# Changing a minibinder against an FRG domain-containing protein

The surface covered by the binder lay mainly along helices of an FRG domain-containing protein from Actinomycetes, where nonpolar side chains were bordered by loops and charged residues. The binder had 66 residues and met this surface with two helices and their flanking loops.

Target sequence: MSNKPLGQIDSVSDLLRHLKTTLGGEVVWYRGQVDSGWSLMPSLARRREWLDAELEMLKRFKQNAYSRLRERPEGEWEWLFLAQHHGVPTRLIDWTENPLMGLYFATERSAAHETVEGKLWLLRPEELNQQTWGDSKILLFGQDGILDDYLPHVVSTKPGASPIAAIASRSFDRIVAQSGTFTVNHKRHTPLEDVHAGDCVESFTIPAYSKEPIRAELEAFGITAASVYPELSNLGSYVKGLY

Starting binder sequence: SEYRLSNAEAMAQLIRQLLRALRDSPGRDPALTRFAREILELIRGFPRFERDARAIKERLGIDYER

Folding the sequences together gives this model.
């Protein structure tokens, strides 16, 4: 099966042993999900109501955001990043180049998922782009024009296009807390594990019983809810969770 | 500006996070010491990481290990 897991990760040490296999190879991006049953889809595609309201949600976000911003976005991609950062469902899937952050998100404490197996997804973004449009280059939002066909308001001549990997420019470092690495879906939302016959992604499962030990190990690295969610509004939730 | 990160750059970022954790830990956290030794083994033989390996060894206090 194209989306069969490579194995399981029970510890940070298991993940570190895997990293040796990637040091001389292709770029790999990571995404952790607390429930191994979740497909690899952008949040927009997880509910019909959100999918149908994509443009309206963005419009309402912009209307309410203008008075609250110190710096105004300079284009539609920048608006989309800002919306994603603040929890608006979008076509973007967040990735990280830091495998420990990926493991954090796969093991993140949640009452609903504490007894559920997690998953760490690995993407080869160069391979995705090679198969999507014939060039392995990882694109830059706002500079590589091929990405403009993926904007929500654009009427595309290629409505069945596959997802593509791209990065946000450095001007958004203040907004993008992680690495600013994304895949962007086109209008049709096929789970990424099924895109290109699943050739661009692999996964590890994380047993539910390993989640708490892994979180303790990540804390030793300084990876906690406070370090991952540095905004003051999130610190309160972190502090409350200690008790 | 550069828009592509290699797997070597990802490992370099992880090593910097380890070095910060070693600096900030009161005493020698056994978990961090174990991870530092594992990372040293993983990067053995990669010239790109020779300075990083030296920095990790210095933080561990392993002045005479090979």
């Amino acid at each position: 099966m194209s989306n069969k897991p490579l194995g399981q990760i029970d510890s940070v040490s298991d993940l570190l042993r895997h990293l040796k296999t990637t040091l001389g190879g292709e770029v790999v991006w990571y995404r952790g999900q607390v429930d191994s049953g979740w497909s690899l889809m952008p949040s927009l595609a997880r509910r019909r109501e959100w999918l149908d309201a994509e443009l309206e949600m963005l419009k309402r976000f912009k209307q309410n955001a203008y008075s609250r911003l110190r710096e105004r976005p300079e284009g539609e991609w920048e608006w989309l990043f800002l919306a994603q950062h603040h929890g608006v469902p979008t076509r973007l899937i967040d990735w990280t180049e830091n495998p420990l952050m990926g493991l954090y998100f796969a093991t993140e404490r949640s009452a609903a998922h504490e007894t559920v197996e997690g998953k760490l997804w690995l993407l080869r973004p160069e391979e995705l782009n090679q198969q999507t449009w014939g060039d392995s280059k990882i694109l830059l939002f706002g500079q590589d024009g091929i990405l403009d066909d993926y904007l929500p308001h654009v009427v595309s001549t290629k409505p069945g296009a596959s997802p593509i990997a791209a990065i946000a420019s450095r001007s958004f470092d203040r907004i993008v807390a992680q690495s600013g690495t994304f895949t962007v879906n086109h209008k049709r939302h096929t789970p990424l594990e099924d895109v290109h016959a699943g050739d661009c992604v692999e996964s590890f499962t994380i047993p539910a019983y390993s989640k708490e030990p892994i979180r303790a190990e990540l804390e030793a690295f300084g990876i906690t809810a406070a370090s991952v969610y540095p905004e003051l509004s999130n610190l309160g939730s972190y502090v409350k969770g200690l008790y | 500006s550069e828009y592509r990160l290699s797997n070597a750059e990802a490992m370099a970022q992880l090593i910097r996070q380890l070095l910060r954790a070693l600096r900030d830990s009161p005493g020698r956290d056994p978990a961090l010491t174990r991870f530092a030794r594992e990372i040293l083994e993983l990067i053995r033989g990669f010239p790109r990481f020779e300075r990083d390996a030296r920095a990790i060894k210095e933080r561990l206090g392993i002045d005479y290990e090979r």

All structures, and all judgments of whether a change strengthened, weakened or preserved binding, came from computation rather than measurement. Each step was made on, and compared with, the best design so far, called the reference.

## Step 1: N7P

Binder Asn7, in the first helix, hydrogen-bonded to the backbone of target Thr22, Gly25, Glu26 and Val28. The predicted interaction benefited from N7P, and the variant became the reference. Proline gave up those bonds and rested against target Thr22, Leu23, Glu26 and Val27, suggesting that a compact fit mattered more than hydrogen bonding.

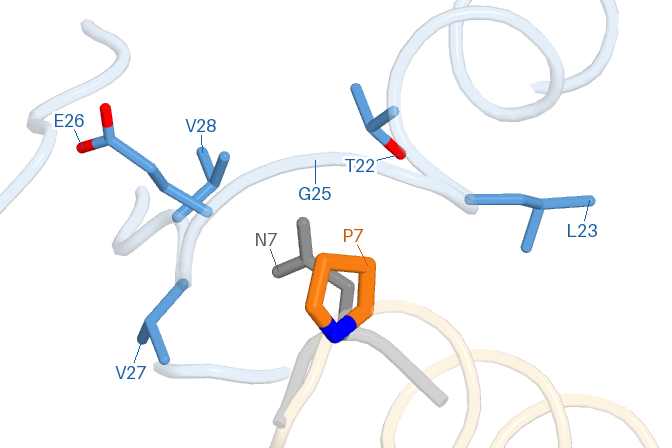
N7P, with the old side chain gray, the new one orange, and target residues including Thr22, Leu23 and Val27 blue. Dashes in these pictures mark polar contacts in a single prediction; the description keeps to bonds found in a majority of the models.

## Step 2: M11A

Binder Met11, in the first helix, lay against target Leu19 and Leu23. With M11A, predicted binding appeared diminished, so methionine stayed. Alanine only grazed Leu23 and was probably too short to cover these leucines.

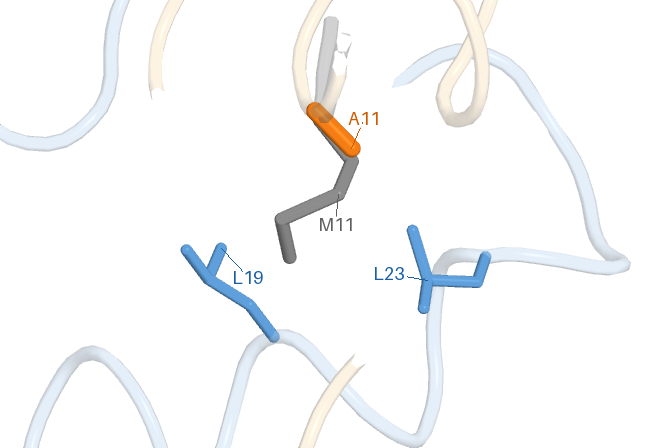
M11A beside target Leu19 and Leu23.

## Step 3: P7G

Binder Pro7 touched target Thr22, Leu23, Glu26 and Val27. In the P7G variant, modelled recognition about equalled that of the reference, which was retained. Glycine only brushed this patch, while other contacts formed and broke. Proline's ring thus seemed dispensable when its replacement was small.

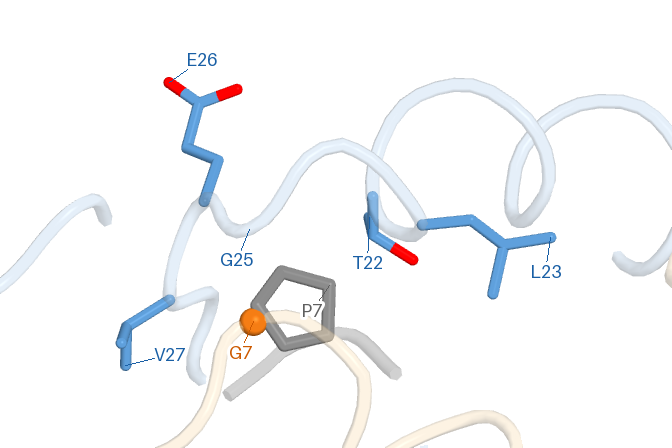
P7G beside target Thr22, Leu23 and Gly25 to Val27.

## Step 4: P7W

The same proline, seated where a target helix gave way to a loop, became tryptophan. The prediction for P7W was much weaker binding than the reference. The binder could not be placed reliably, plausibly because this corner had no room for an indole ring.

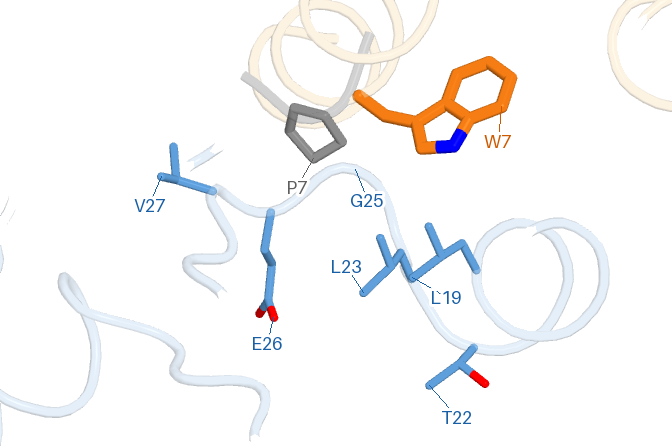
P7W amid target Leu19, Thr22, Leu23 and Val27.

## Step 5: Y3E, P7S and L32K

Binder Tyr3, in the opening loop, contacted target Leu140, Ile167, Ser169 and Arg170. Pro7 occupied its corner, and Leu32, in the second helix, met target Ala220. The computed interaction suffered greatly, and the changes were dropped. No dependable binding geometry emerged. New charges at two packing positions may have been costly, but no single change could be blamed.

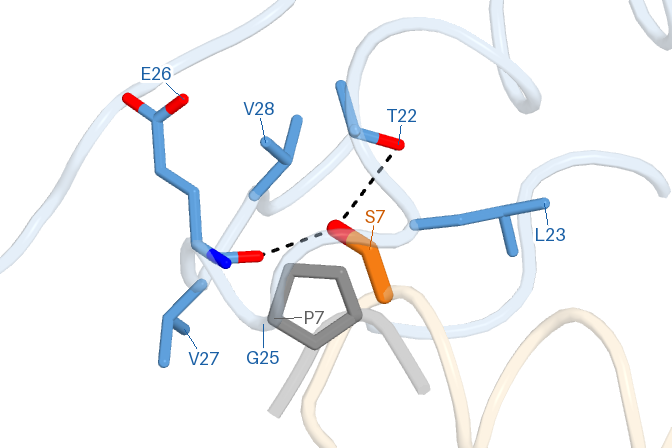
P7S beside target Thr22, Leu23 and Gly25 to Val28.

## Step 6: Y3F, D24N and L42E

Binder Tyr3 touched the patch around target Ile167, Asp24 had no lasting partner, and Leu42, in the second helix, met target Leu16 and Lys20. With these changes, predicted binding appeared sharply diminished, and the reference stood. The binder's placement was uncertain. Burying glutamate against Leu16 was one possible cause, though it was not tested alone.

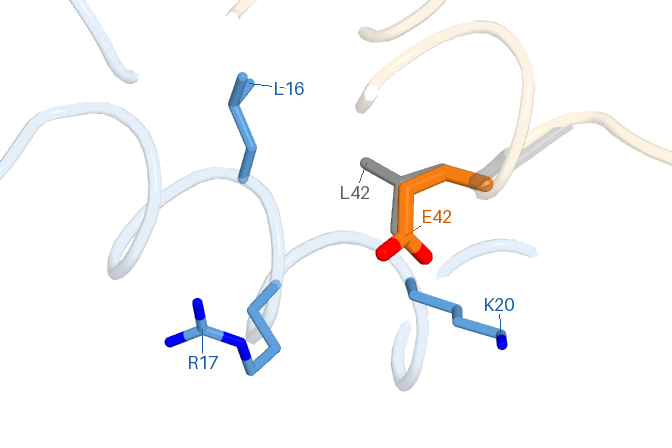
L42E beside target Leu16, Arg17 and Lys20.

## Step 7: Q17Y, I39V and F46L

Binder Gln17 hydrogen-bonded to target Asn98 and touched Ile223, while binder Ile39 and Phe46 met target Leu16 and Leu23, respectively. Modelled recognition was far poorer than in the reference, and the variant was discarded. Without a trustworthy structure, contacts could not explain the loss.

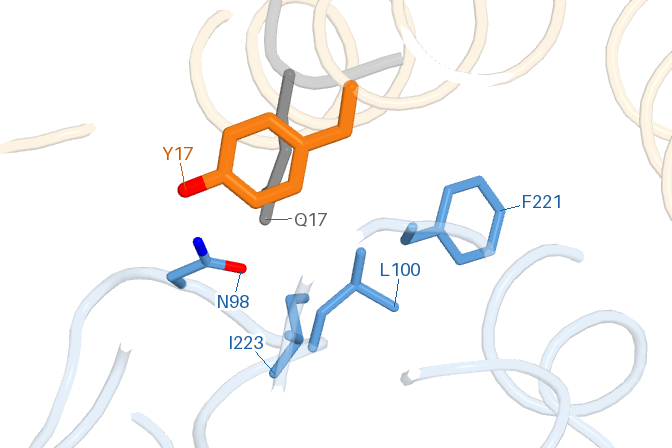
Q17Y among target Asn98, Leu100, Phe221 and Ile223.

## Step 8: A31I

Binder Ala31, in the second helix, scarcely reached target Ala220. The prediction for A31I was improved binding, making this variant the reference. Isoleucine leaned on target Glu217 and Ala220, probably filling spare space at the interface edge. That apparently outweighed losing the bond from binder Gln17 to target Asn98 and the contact of binder Phe35 with target Leu16.

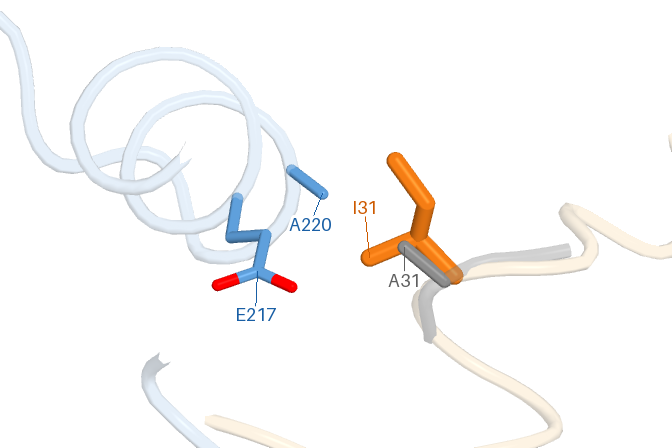
A31I beside target Glu217 and Ala220.

## Step 9: I39V

Binder Ile39, in the second helix, rested on target Leu16. The predicted interaction suffered with I39V, so isoleucine remained. Valine, one carbon smaller, hardly reached Leu16, which may have loosened the packing in this reference.

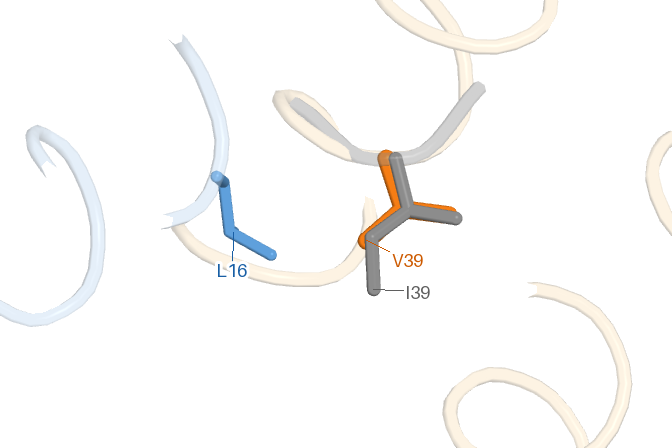
I39V beside target Leu16.

## Step 10: S6E

Binder Ser6, just before the first helix, lightly touched target Val27. In the presence of S6E, computed binding appeared diminished, and serine was kept. Glutamate likewise only grazed Val27, but binder Leu5 lost its backbone hydrogen bond and packing with target Glu97, and binder Pro7 left target Thr22. Disturbing these neighbours probably cost more than new contacts along the first helix repaid.

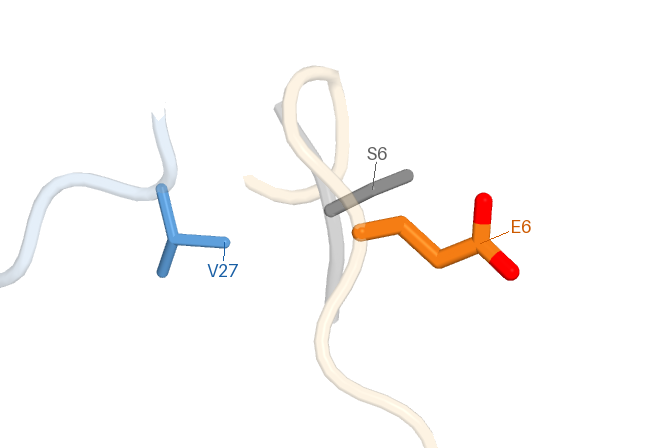
S6E beside target Val27.

## Step 11: L14F

Binder Leu14, in the first helix, sat against target Leu16 and Leu100. In the L14F variant, predicted recognition was far poorer, and leucine stayed. Phenylalanine kept both partners and added target Phe221, so the contacts alone did not explain the result. The rigid ring may have crowded an already filled space.

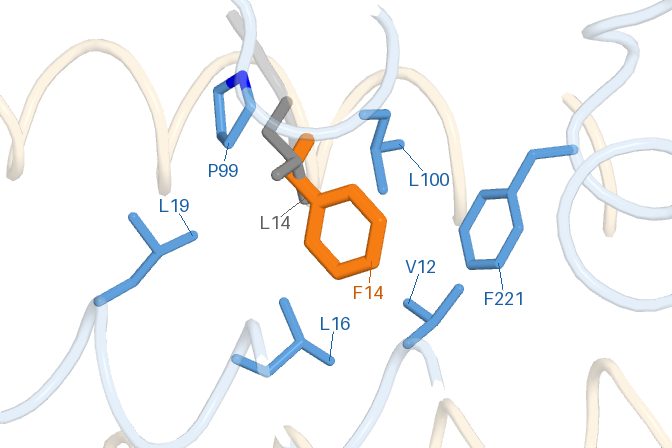
L14F among target Leu16, Leu100 and Phe221.

## Step 12: R4A, A8I and L42I

Binder Arg4, in the opening loop, skimmed target Glu97, and Ala8, in the first helix, skimmed target Leu23. Binder Leu42 contacted target Leu16 and Lys20. Binding was predicted to improve, and all three changes entered the reference.

Ala4 now met target Val27, Ile8 settled against Leu23, and Ile42 kept leucine's partners. The binder's Gln17 and Phe35 regained the contacts lost in step 8. Added nonpolar coverage was a likely reason, although this step could not apportion the credit.

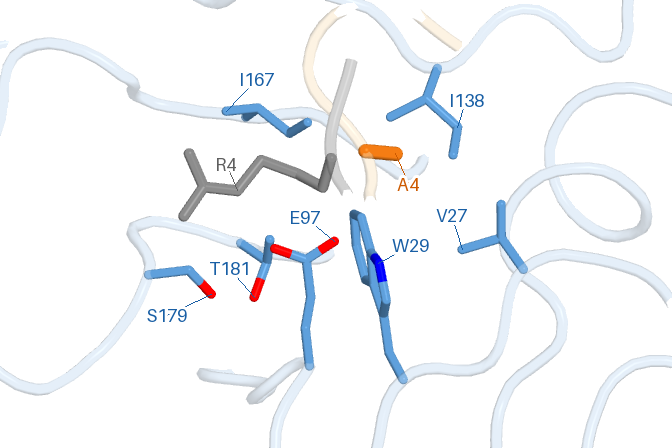
R4A near target Val27, Trp29, Glu97 and Ile138.

## Step 13: D24N

Binder Asp24, in the first helix, made no persistent target contact. The modelled interaction was essentially unaffected by D24N, which was not adopted. Asparagine found no partner either, suggesting that the loss in step 6 arose from the other changes.

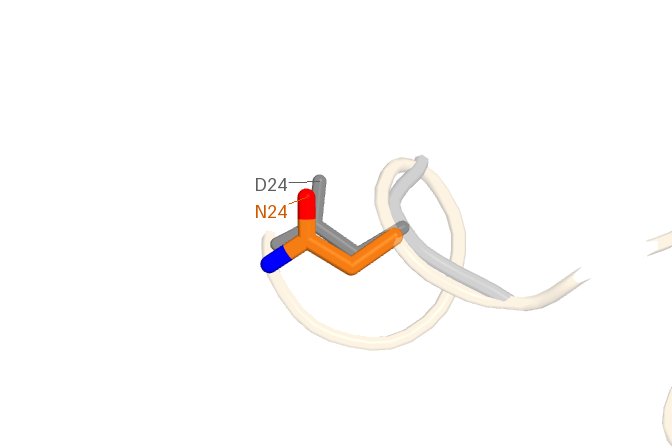
D24N, with no target residue close enough to draw.

## Step 14: E2A

Binder Glu2, in the opening loop, also lacked a stable partner. With E2A, predicted binding appeared unaffected, and the reference stood. Alanine did not engage the target, so this charge probably contributed little.

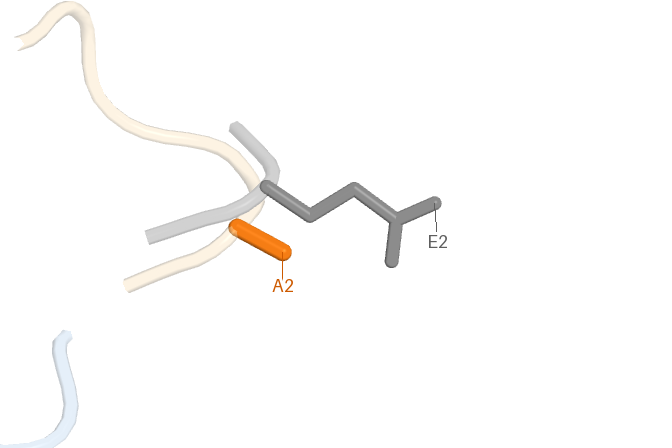
E2A, with no target residue near enough to show.

## Step 15: I39V

Binder Ile39, still against target Leu16, was shortened again, now in the reference from step 12. Computed recognition about equalled that of the reference, which kept isoleucine. Valine again barely reached Leu16, but binder Leu14 gained contact with that residue. The altered surroundings may have cushioned a change that had been costly in step 9.

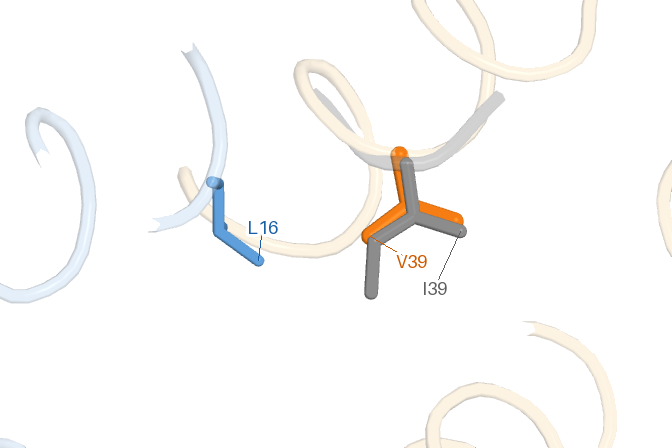
I39V next to target Leu16.

## Step 16: S6T, F35I and F46D

Binder Ser6 grazed target Val27. Phe35, in the second helix, spanned target Val12, Leu16, Glu217 and Phe221, and Phe46, in the following loop, met target Leu23. Predicted binding was about unchanged, and the variant was not carried forward.

The binder shifted position. Its Thr6 met target Gly25 and Glu26, its Ile35 retained only Glu217 and Phe221, and its Asp46 formed a salt bridge with target Lys20. New polar contacts may have offset lost aromatic packing.

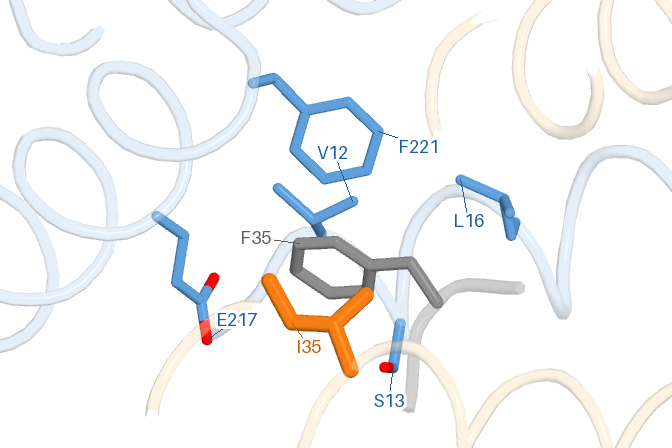
F35I among target Val12, Leu16, Glu217 and Phe221.

## Step 17: I42L

Binder Ile42, against target Leu16 and Lys20, reverted to leucine. The predicted interaction was about the same, and isoleucine stayed. Leucine held both partners, suggesting that either isomer served and that the gain in step 12 owed more to R4A, A8I or both.

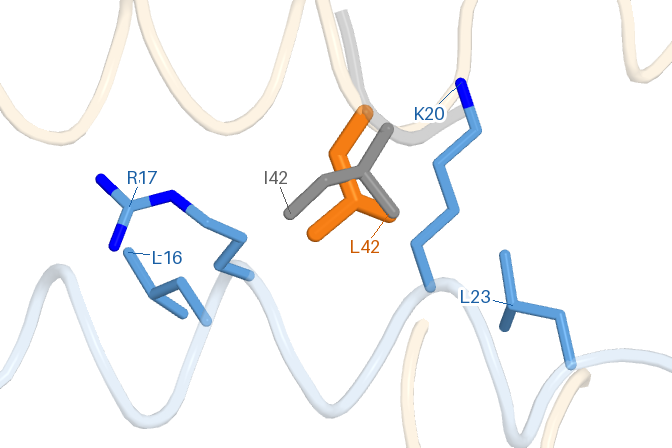
I42L beside target Leu16, Arg17, Lys20 and Leu23.

## Step 18: Y3Q

In this reference, binder Tyr3 only brushed target Glu97 and Ile167. With Y3Q, modelled binding appeared unaffected, and tyrosine was retained. Glutamine kept a faint contact with Ile167, so the aromatic ring seemed unnecessary in this setting.

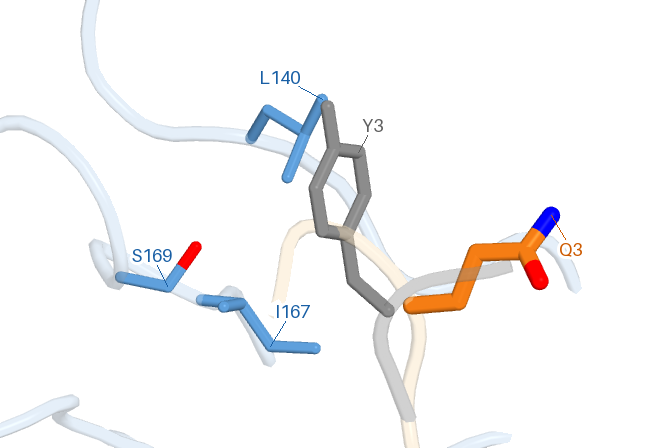
Y3Q near target Leu140, Ile167 and Ser169.

## The resulting design: R4A, N7P, A8I, A31I and L42I

The best design was the reference established in step 12. It was predicted to bind far better than the starting binder, with a confidently modelled interface.

Final binder sequence: SEYALSPIEAMAQLIRQLLRALRDSPGRDPILTRFAREILEIIRGFPRFERDARAIKERLGIDYER

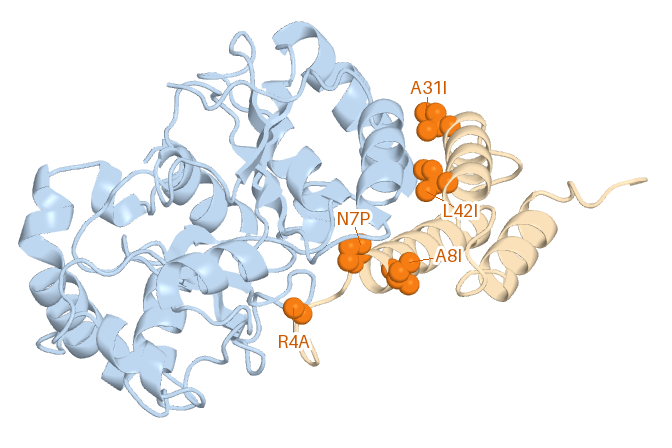
The final complex, with the target pale blue, the binder pale orange, and side chains differing from the start as orange spheres.

## What this target wanted from a binder

The predictions favored broad nonpolar coverage with closely fitted side chains. Binder Ile8, Met11, Phe46 and Phe49 gathered around target Leu23, with the long methionine also reaching Leu19. Binder Phe35, Ile39 and Ile42 covered target Leu16, and leucine served equally at position 42. Binder Leu14 met target Leu100, binder Leu18 and Ala21 met target Phe221, and isoleucine at position 31 extended the packing beside target Ala220.

At the edges, the favored design had a compact residue at position 7, where proline and glycine fared alike. Its polar links ran from binder Gln17, Arg34, Glu38 and the Leu5 backbone to target Asn98, Glu217, Ser13 and Glu97, respectively, though none of these binder residues was changed alone. Binder positions 2, 3 and 24 tolerated the single changes tried.

The predictions argued against large aromatic rings at binder positions 7 and 14, alanine at 11 and glutamate at 6. Valine at 39 was at best neutral, and charges at 32 and 42 remained suspect, having appeared only in combinations predicted to bind much more weakly.